Designing a nanobody against 2,4-dihydroxyhept-2-ene-1,7-dioic acid aldolase

One helical aspartate on this gammaproteobacterial enzyme meets an alanine, an arginine and a phenylalanine of our starting nanobody, all at once. Around it lies a largely helical site that mixes charged and nonpolar side chains.

The target sequence: MFQAQTTVQAQKADKYIKTLAKHFSKKVTVENNEGVSKIIFSMGTCKMTLNNDTISLHCESSHQDGLEVVKDIISSHLIMLKELRSISIEWQDEMLIKD

The starting nanobody: DVQLVESGGGLVQAGGSLGLSCAASGTSFTPALMGWYRQAPGKQREMVATSSRFSRARYADSAKGRFTISRDNAKNTVYLQMNSLKPEDTAVYYCNYILVDELLGFADYWGQGTQVTVSS

Here is the predicted structure of the unmutated complex.
């Protein structure tokens, strides 16, 4: 399983996560559970978690290429939000390594 | 509709260099991912390098420090500069484009491949 994580900060983080979840739900399955929105793409998933003014984003895929595509979709939508237009998104990638 | 055309392959001596290019036609969209893969006789196809819009380029361990991927988005073209070539690099090299469709699924496109042969 390939994974990547990032966080973004915005004063309107609560509104932004709802806006993103609603936008994605028009195109793909979105599951909402107790402050977490999980977006389900054909090539992987992204979980969005709200914590005060922070949105935590956790992307997963069974394939490296799928992870990069999910990161691309999320990044391109984040920078459309007014407060996030000029941010530099720093993804932290991690692969589960079998010993 | 989308067509990928590789060029730049050939025969080169060990220690030499080759530049590969791959141009896409039939689309004006910037790909989410562009990449180079290779397949040697009797082996499975393997990733060599990938280029994304929002993350650093990725390289196979066998390519790090020797190969460089780059892109020209205006020409919808991806390049692979291969230096310090070894006989083990002998393979058919394929380019790959991944586009994201309107439903946020992806479409996978492959070139026909270009032969790279490195003689000792």
């Amino acid at each position: 399983m390939f994974q990547a994580q990032t966080t973004v900060q915005a004063q309107k983080a609560d509104k932004y996560i709802k806006t993103l979840a609603k936008h994605f739900s028009k195109k793909v399955t979105v599951e909402n559970n107790e402050g977490v929105s999980k977006i389900i793409f054909s090539m992987g998933t992204c979980k969005m978690t709200l914590n005060n003014d922070t949105i935590s984003l956790h992307c997963e895929s069974s394939h490296q290429d799928g992870l990069e595509v999910v990161k691309d979709i999320i990044s391109s939508h984040l920078i459309m939000l007014k407060e996030l237009r000029s941010i530099s998104i720093e993804w932290q990638d991690e692969m589960l390594i079998k010993d | 509709d989308v067509q990928l055309v590789e060029s730049g392959g050939g025969l080169v001596q060990a220690g030499g260099s080759l530049g590969l290019s791959c141009a896409a036609s039939g689309t004006s969209f910037t790909p989410a991912l562009m990449g180079w893969y290779r397949q040697a006789p009797g082996k499975q196809r393997e990733m060599v390098a990938t280029s994304s819009r929002f993350s650093r380029a990725r390289y196979a361990d066998s390519a790090k420090g020797r190969f460089t991927i780059s892109r020209d988005n205006a020409k919808n073209t991806v390049y692979l500069q291969m230096n310090s070539l070894k006989p083990e690099d002998t393979a058919v090299y394929y380019c790959n484009y991944i586009l994201v469709d309107e439903l946020l699924g992806f479409a996978d496109y492959w070139g026909q491949g270009t032969q790279v042969t490195v003689s000792s």

Every structure here is computed, and every verdict on binding comes from a prediction rather than a measurement. Residues are numbered sequentially along each chain, without an antibody numbering scheme. Replacements are always in the nanobody, and each variant is built on and compared with the incumbent, the best design so far.

1. What does L33K+F54L+S55H do? In CDR1, L33 rests against target D65 and E68. In CDR2, F54 covers target D72, S75, S76 and I79, while S55 hydrogen-bonds to target K71. The variant is a much poorer predicted binder. It has no reliable pose, and the blame cannot be divided among the replacements.

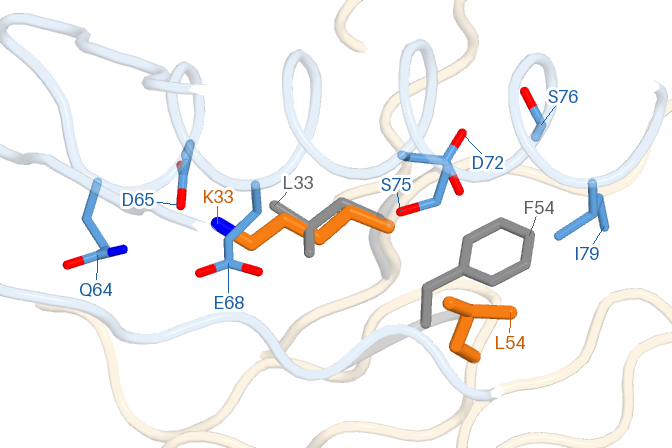
F54L and L33K laid onto the earlier pose near target D65, E68, D72 and I79, with old side chains gray, new ones orange and target residues blue. Only one of the repeated predictions is pictured each time, with dashes for its possible hydrogen bonds; the discussion ignores those that don't recur across predictions.

2. How does S55N fare alone? The serine's hydrogen bond is to target K71. The replacement is predicted to destabilize the complex, and the model finds no convincing pose. Asparagine can also hydrogen-bond, so its extra bulk or different geometry may be the trouble.

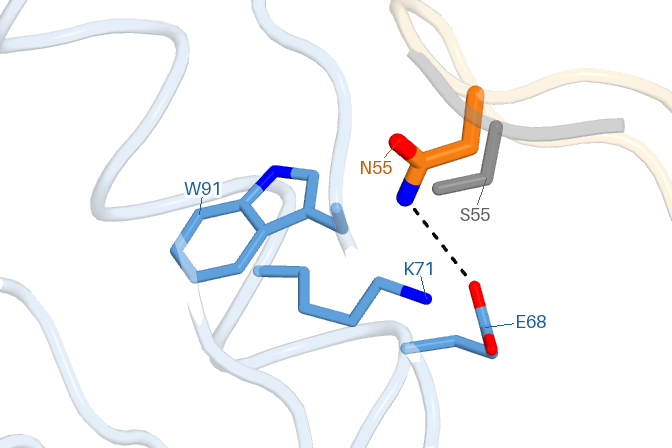
S55N beside target E68, K71 and W91.

3. And S55V? Here the hydroxyl that reaches target K71 gives way to a branched hydrocarbon. This is a far poorer predicted binder, again without a trustworthy pose. Taken with the asparagine result, it suggests that the position needs to be both small and polar.

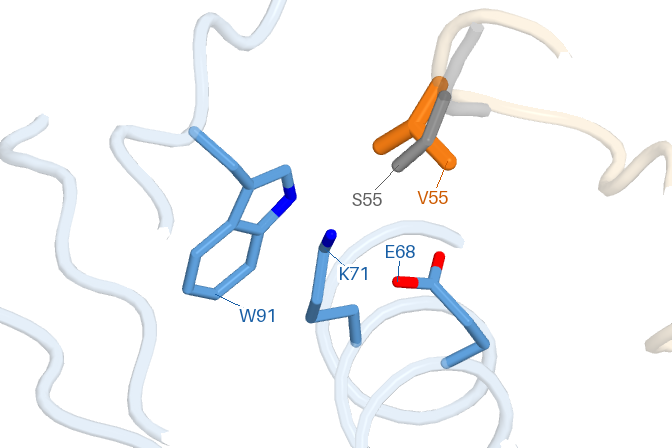
S55V with target E68, K71 and W91.

4. What happens with L104Y in CDR3? The leucine nestles among target F24, K27, V28, F41 and I73. The replacement is predicted to stabilize the complex and becomes the incumbent. Tyrosine keeps those contacts, leans on target H77 and hydrogen-bonds to both H23 and H77. Nanobody L103 also gains contact with target K27, while I98 loses touch with target V69. A ring tipped with a hydroxyl seems well matched to a greasy pocket edged with histidines.

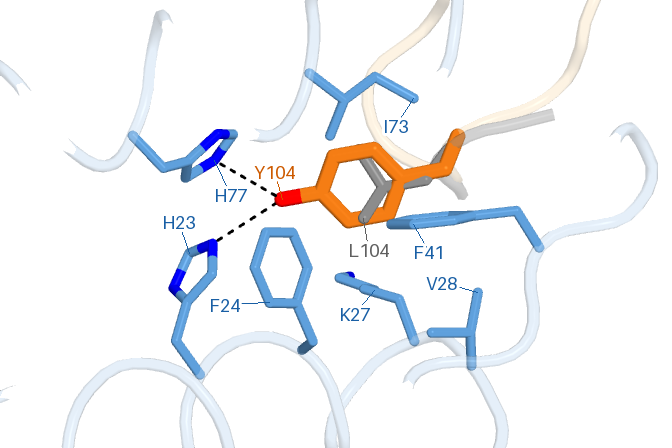
L104Y among target H23, F24, K27, V28, F41, I73 and H77.

5. What comes of R53A+F54L+F106P? R53 in CDR2 forms a salt bridge with target D72, F54 lies along the same helix, and F106 in CDR3 touches target M43. The combination is predicted to destabilize the complex severely, leaving no dependable pose. Losing the charge pair and the neighboring ring is a plausible cause, though neither is tested alone.

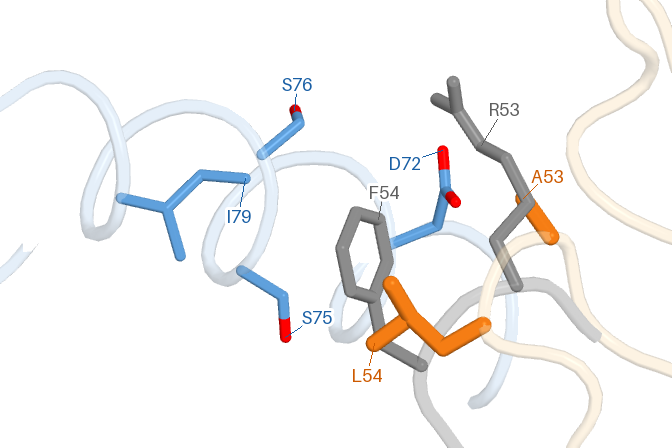
F54L and R53A laid onto the earlier pose, with target D72, S75, S76 and I79.

6. What about V100D? This CDR3 valine sits against target I73. The variant is a much poorer predicted binder and cannot be placed with confidence. A carboxylate pressed against hydrocarbon would probably shed water without gaining a partner.

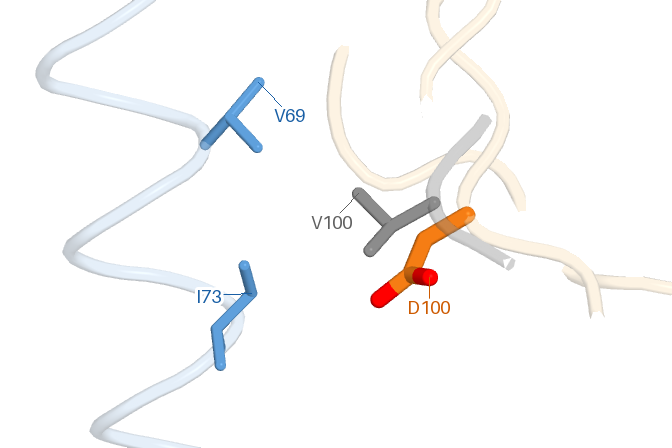
V100D laid onto the earlier pose near target V69 and I73.

7. Where does L103N lead? The CDR3 leucine lies against target K27. The result is a better predicted binder, which takes over as incumbent. Asparagine hydrogen-bonds to that lysine, so a neutral polar group may suit this spot better than a hydrophobic one.

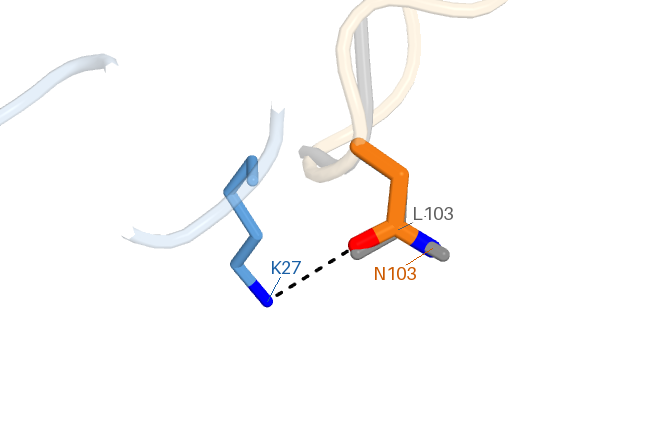
L103N next to target K27.

8. How does V100T compare? Threonine has nearly the shape of the valine that contacts target I73, with a hydroxyl for one methyl. The replacement is predicted to destabilize the complex sharply. T100 only grazes target V69 and I73. As with aspartate, polarity appears to be unwelcome here.

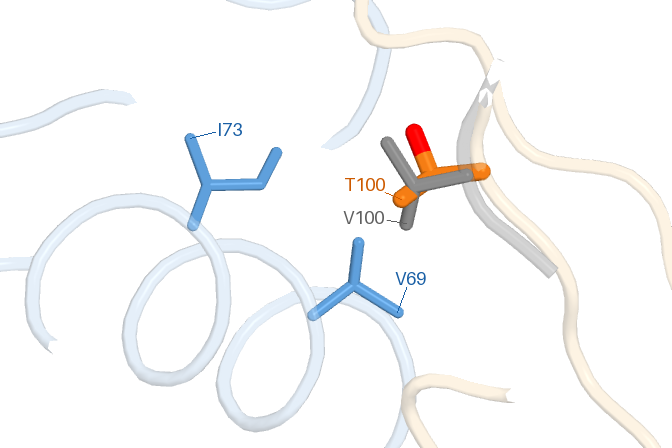
V100T beside target V69 and I73.

9. Does S52G matter? This CDR2 serine just brushes target E68. Predicted binding is essentially unchanged, and the incumbent stays. Glycine makes no lasting contact, and nanobody S55 switches its hydrogen bond from target K71 to E68, perhaps an even trade.

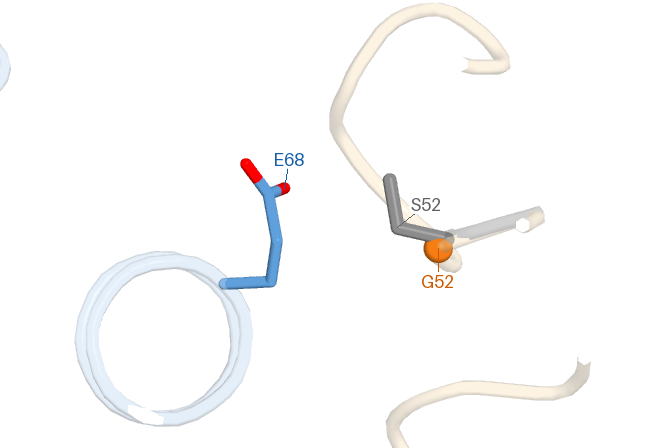
S52G near target E68.

10. What does A57T change? The alanine, in CDR2, has no consistent contact with the target. The variant is about as good a predicted binder and is not carried forward. Threonine makes no steady contact either, which likely explains the indifference.

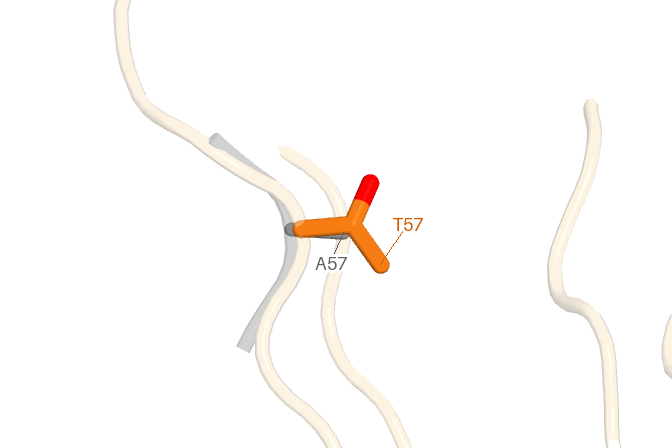
A57T, with no target residue close enough to draw.

11. What follows from F54I+N103L+Y104D? F54 covers the target helix around S75, N103 hydrogen-bonds to target K27, and Y104 fills the pocket by target F24 and H77. Together the replacements are predicted to destabilize the complex greatly, and no credible pose emerges. Charge in the nonpolar pocket is a natural suspect, but another ring and the lysine bond are removed too.

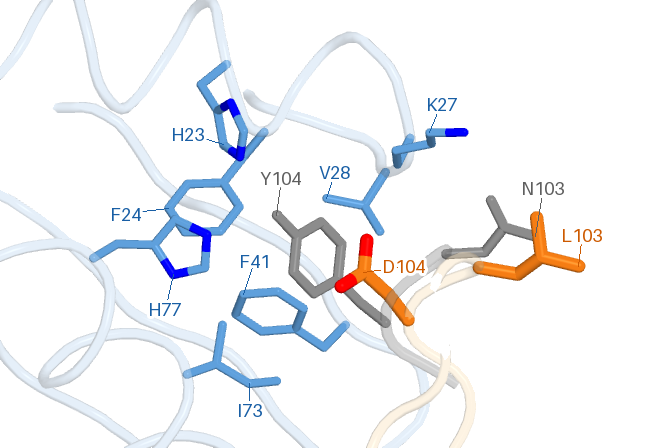
Y104D and N103L laid onto the earlier pose, with target H23, F24, K27, F41 and H77.

12. How about R58L+E102N+Y104I? R58 in CDR2 rests on target Q64, E102 in CDR3 skims target K27, and Y104 bonds to target H23 and H77. This is a far poorer predicted binder, with an uncertain pose. Isoleucine cannot make the tyrosine's hydrogen bonds, although the other replacements may share the cost.

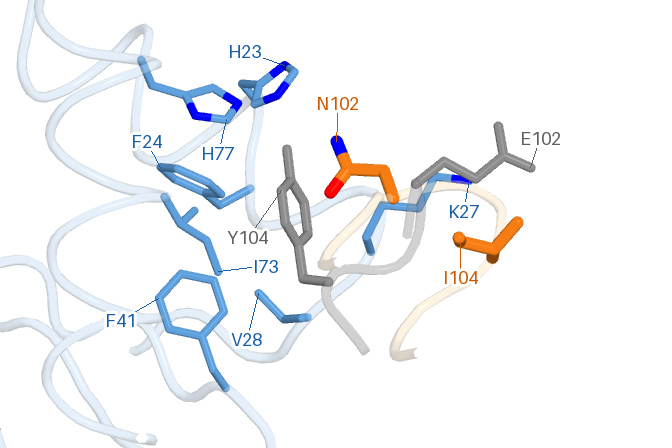
Y104I and E102N laid onto the earlier pose, with target H23, F24, K27, F41 and H77.

13. What is the effect of S52G+F106P+D108N? S52 lightly touches target E68, F106 meets target M43, and D108 in CDR3 has no regular partner on the target. The set is predicted to stabilize the complex, making it the new incumbent. Proline keeps the M43 contact, while G52 and N108 make no steady ones. Nanobody S55 again moves from target K71 to E68, and framework Y37 loses its hydrogen bond to target D65. The contacts do not explain the gain. Since S52G alone is neutral, a stiffer CDR3 or the removed negative charge might be responsible.

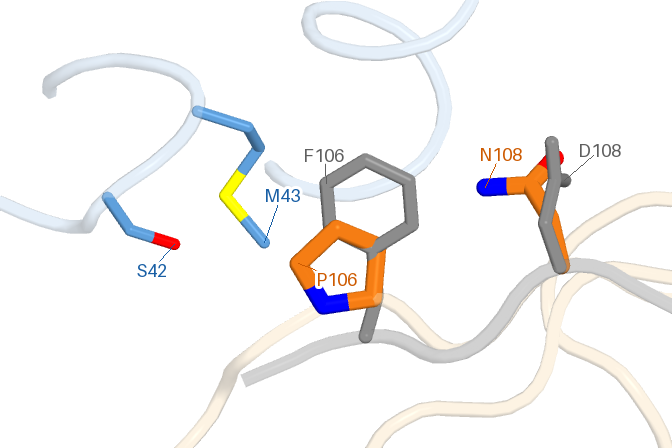
F106P and D108N, with target S42 and M43.

14. What does the isomer swap I98L do? At the base of CDR3, the isoleucine touches target D65 and V69. The variant is a poorer predicted binder. Leucine keeps V69 but loses D65, suggesting that the position of the branch matters as well as hydrophobicity.

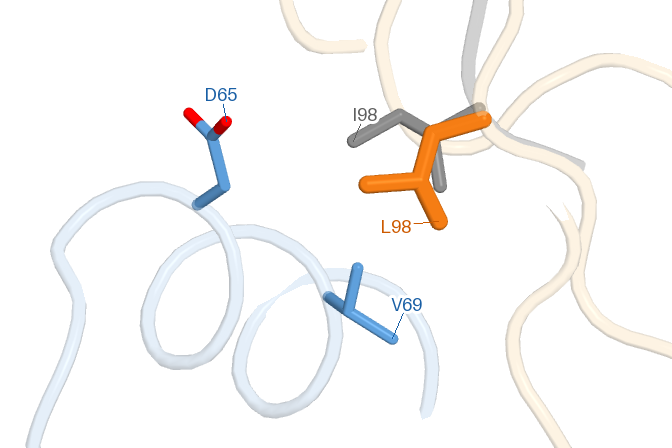
I98L beside target D65 and V69.

15. What results from R58G+I98G+Y104R? R58 hydrogen-bonds to and rests on target Q64, I98 contacts target D65 and V69, and Y104 occupies its histidine-edged pocket. The complex is predicted to be strongly destabilized. The nanobody takes a different pose, with G58 grazing target M43 and V69, G98 grazing target H23 and K27, and R104 finding no steady partner. Probably too many supports disappear at once, with no single culprit identifiable.

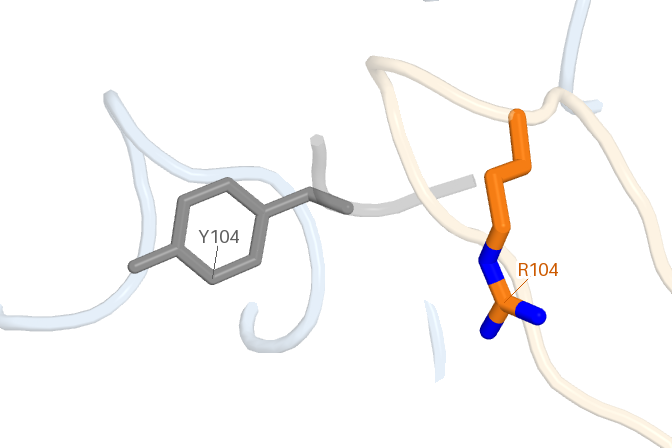
Y104R with the old binder laid onto the new pose, and no target residue close enough to draw.

16. How does A57T behave on the present incumbent? The alanine still has no regular target contact. Predicted binding again stays about level, so alanine remains. Threonine likewise engages nothing, consistent with a position outside the interface.

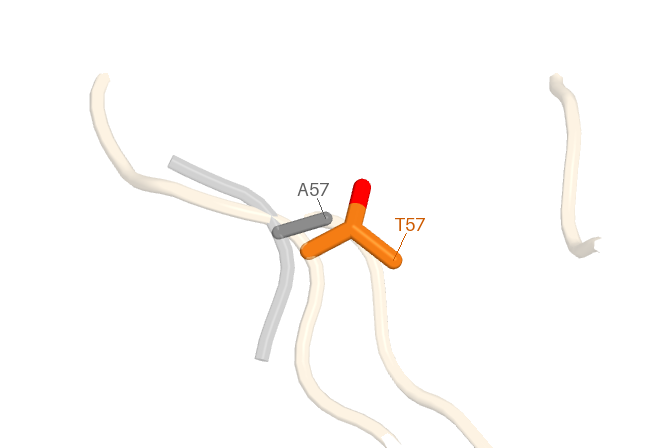
A57T, with no target residue within drawing range.

17. What about N103E? In this incumbent, the asparagine only brushes target K27 and V28. The replacement gives a much poorer predicted binder. Glutamate touches the same pair just as faintly, with no salt bridge to the lysine. Meanwhile nanobody I98 loses target V69, and Y104 loses target V28. The charge may unsettle CDR3, though these small shifts hardly account for so large a drop.

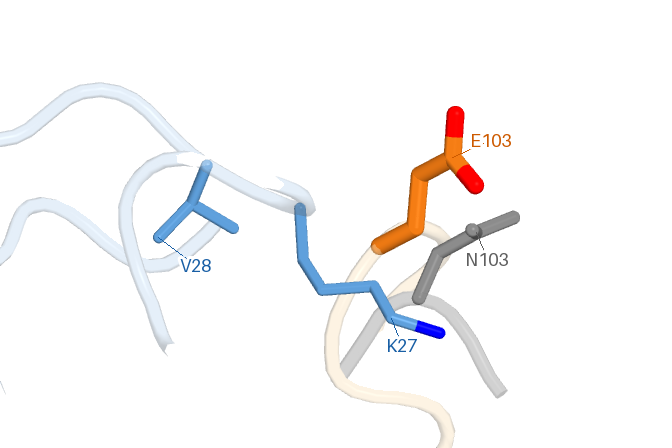
N103E near target K27 and V28.

18. Does R56G make a difference? This CDR2 arginine has only a glancing contact with target E90. The variant is a comparable predicted binder, and the incumbent stands. Glycine has no lasting contact, so the arginine apparently contributes little.

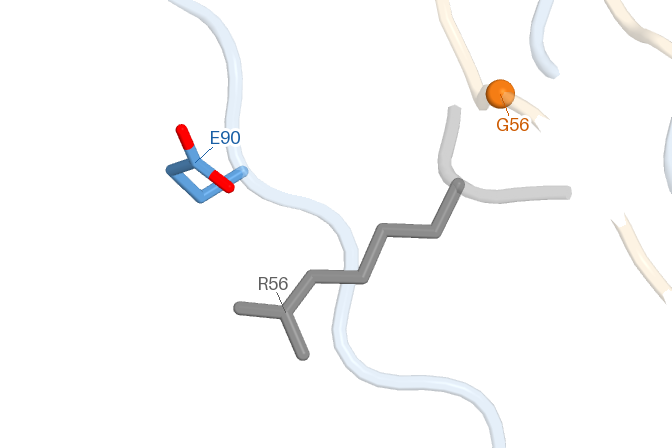
R56G near target E90.

The best design overall is variant 13, which carries S52G+L103N+L104Y+F106P+D108N relative to the start. It is a far better predicted binder than the starting nanobody, and its interface is modelled with confidence.

Its sequence: DVQLVESGGGLVQAGGSLGLSCAASGTSFTPALMGWYRQAPGKQREMVATSGRFSRARYADSAKGRFTISRDNAKNTVYLQMNSLKPEDTAVYYCNYILVDENYGPANYWGQGTQVTVSS

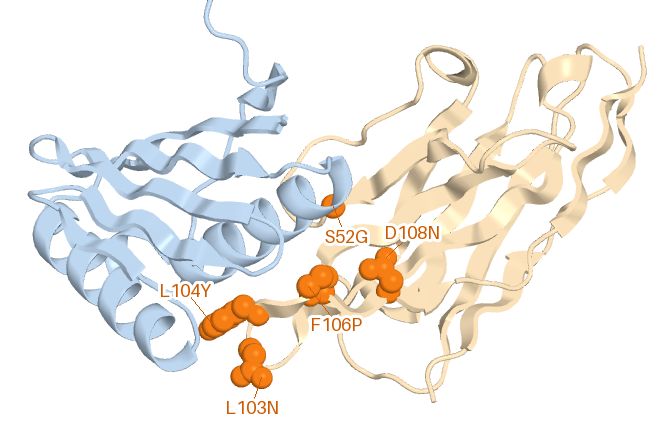
The final complex, with the target pale blue, the binder pale orange and side chains that differ from the start as orange spheres.

What does this target want from a binder? In CDR3, the predictions favor tyrosine at 104, with its ring among target F24, V28, F41 and I73 and its hydroxyl at H23 and H77. They favor nonpolar, beta-branched side chains nearby: V100 against target I73, and I98 against target D65 and V69. Neutral asparagine does best of the residues tried at 103, and proline is accepted at 106 against target M43.

In CDR2, they favor a small serine at 55, bonding to target E68 or K71. The best design also keeps R53 paired with target D72, F54 along that helix, R58 on target Q64, and CDR1's A32 and L33 against target D72, D65 and E68. None of these is replaced alone, so their individual worth is less certain.

The predictions argue against polarity at nanobody position 100, glutamate at 103, leucine at 98 and larger side chains at 55. Positions 52, 56 and 57 tolerate the replacements tried, with little change in predicted binding.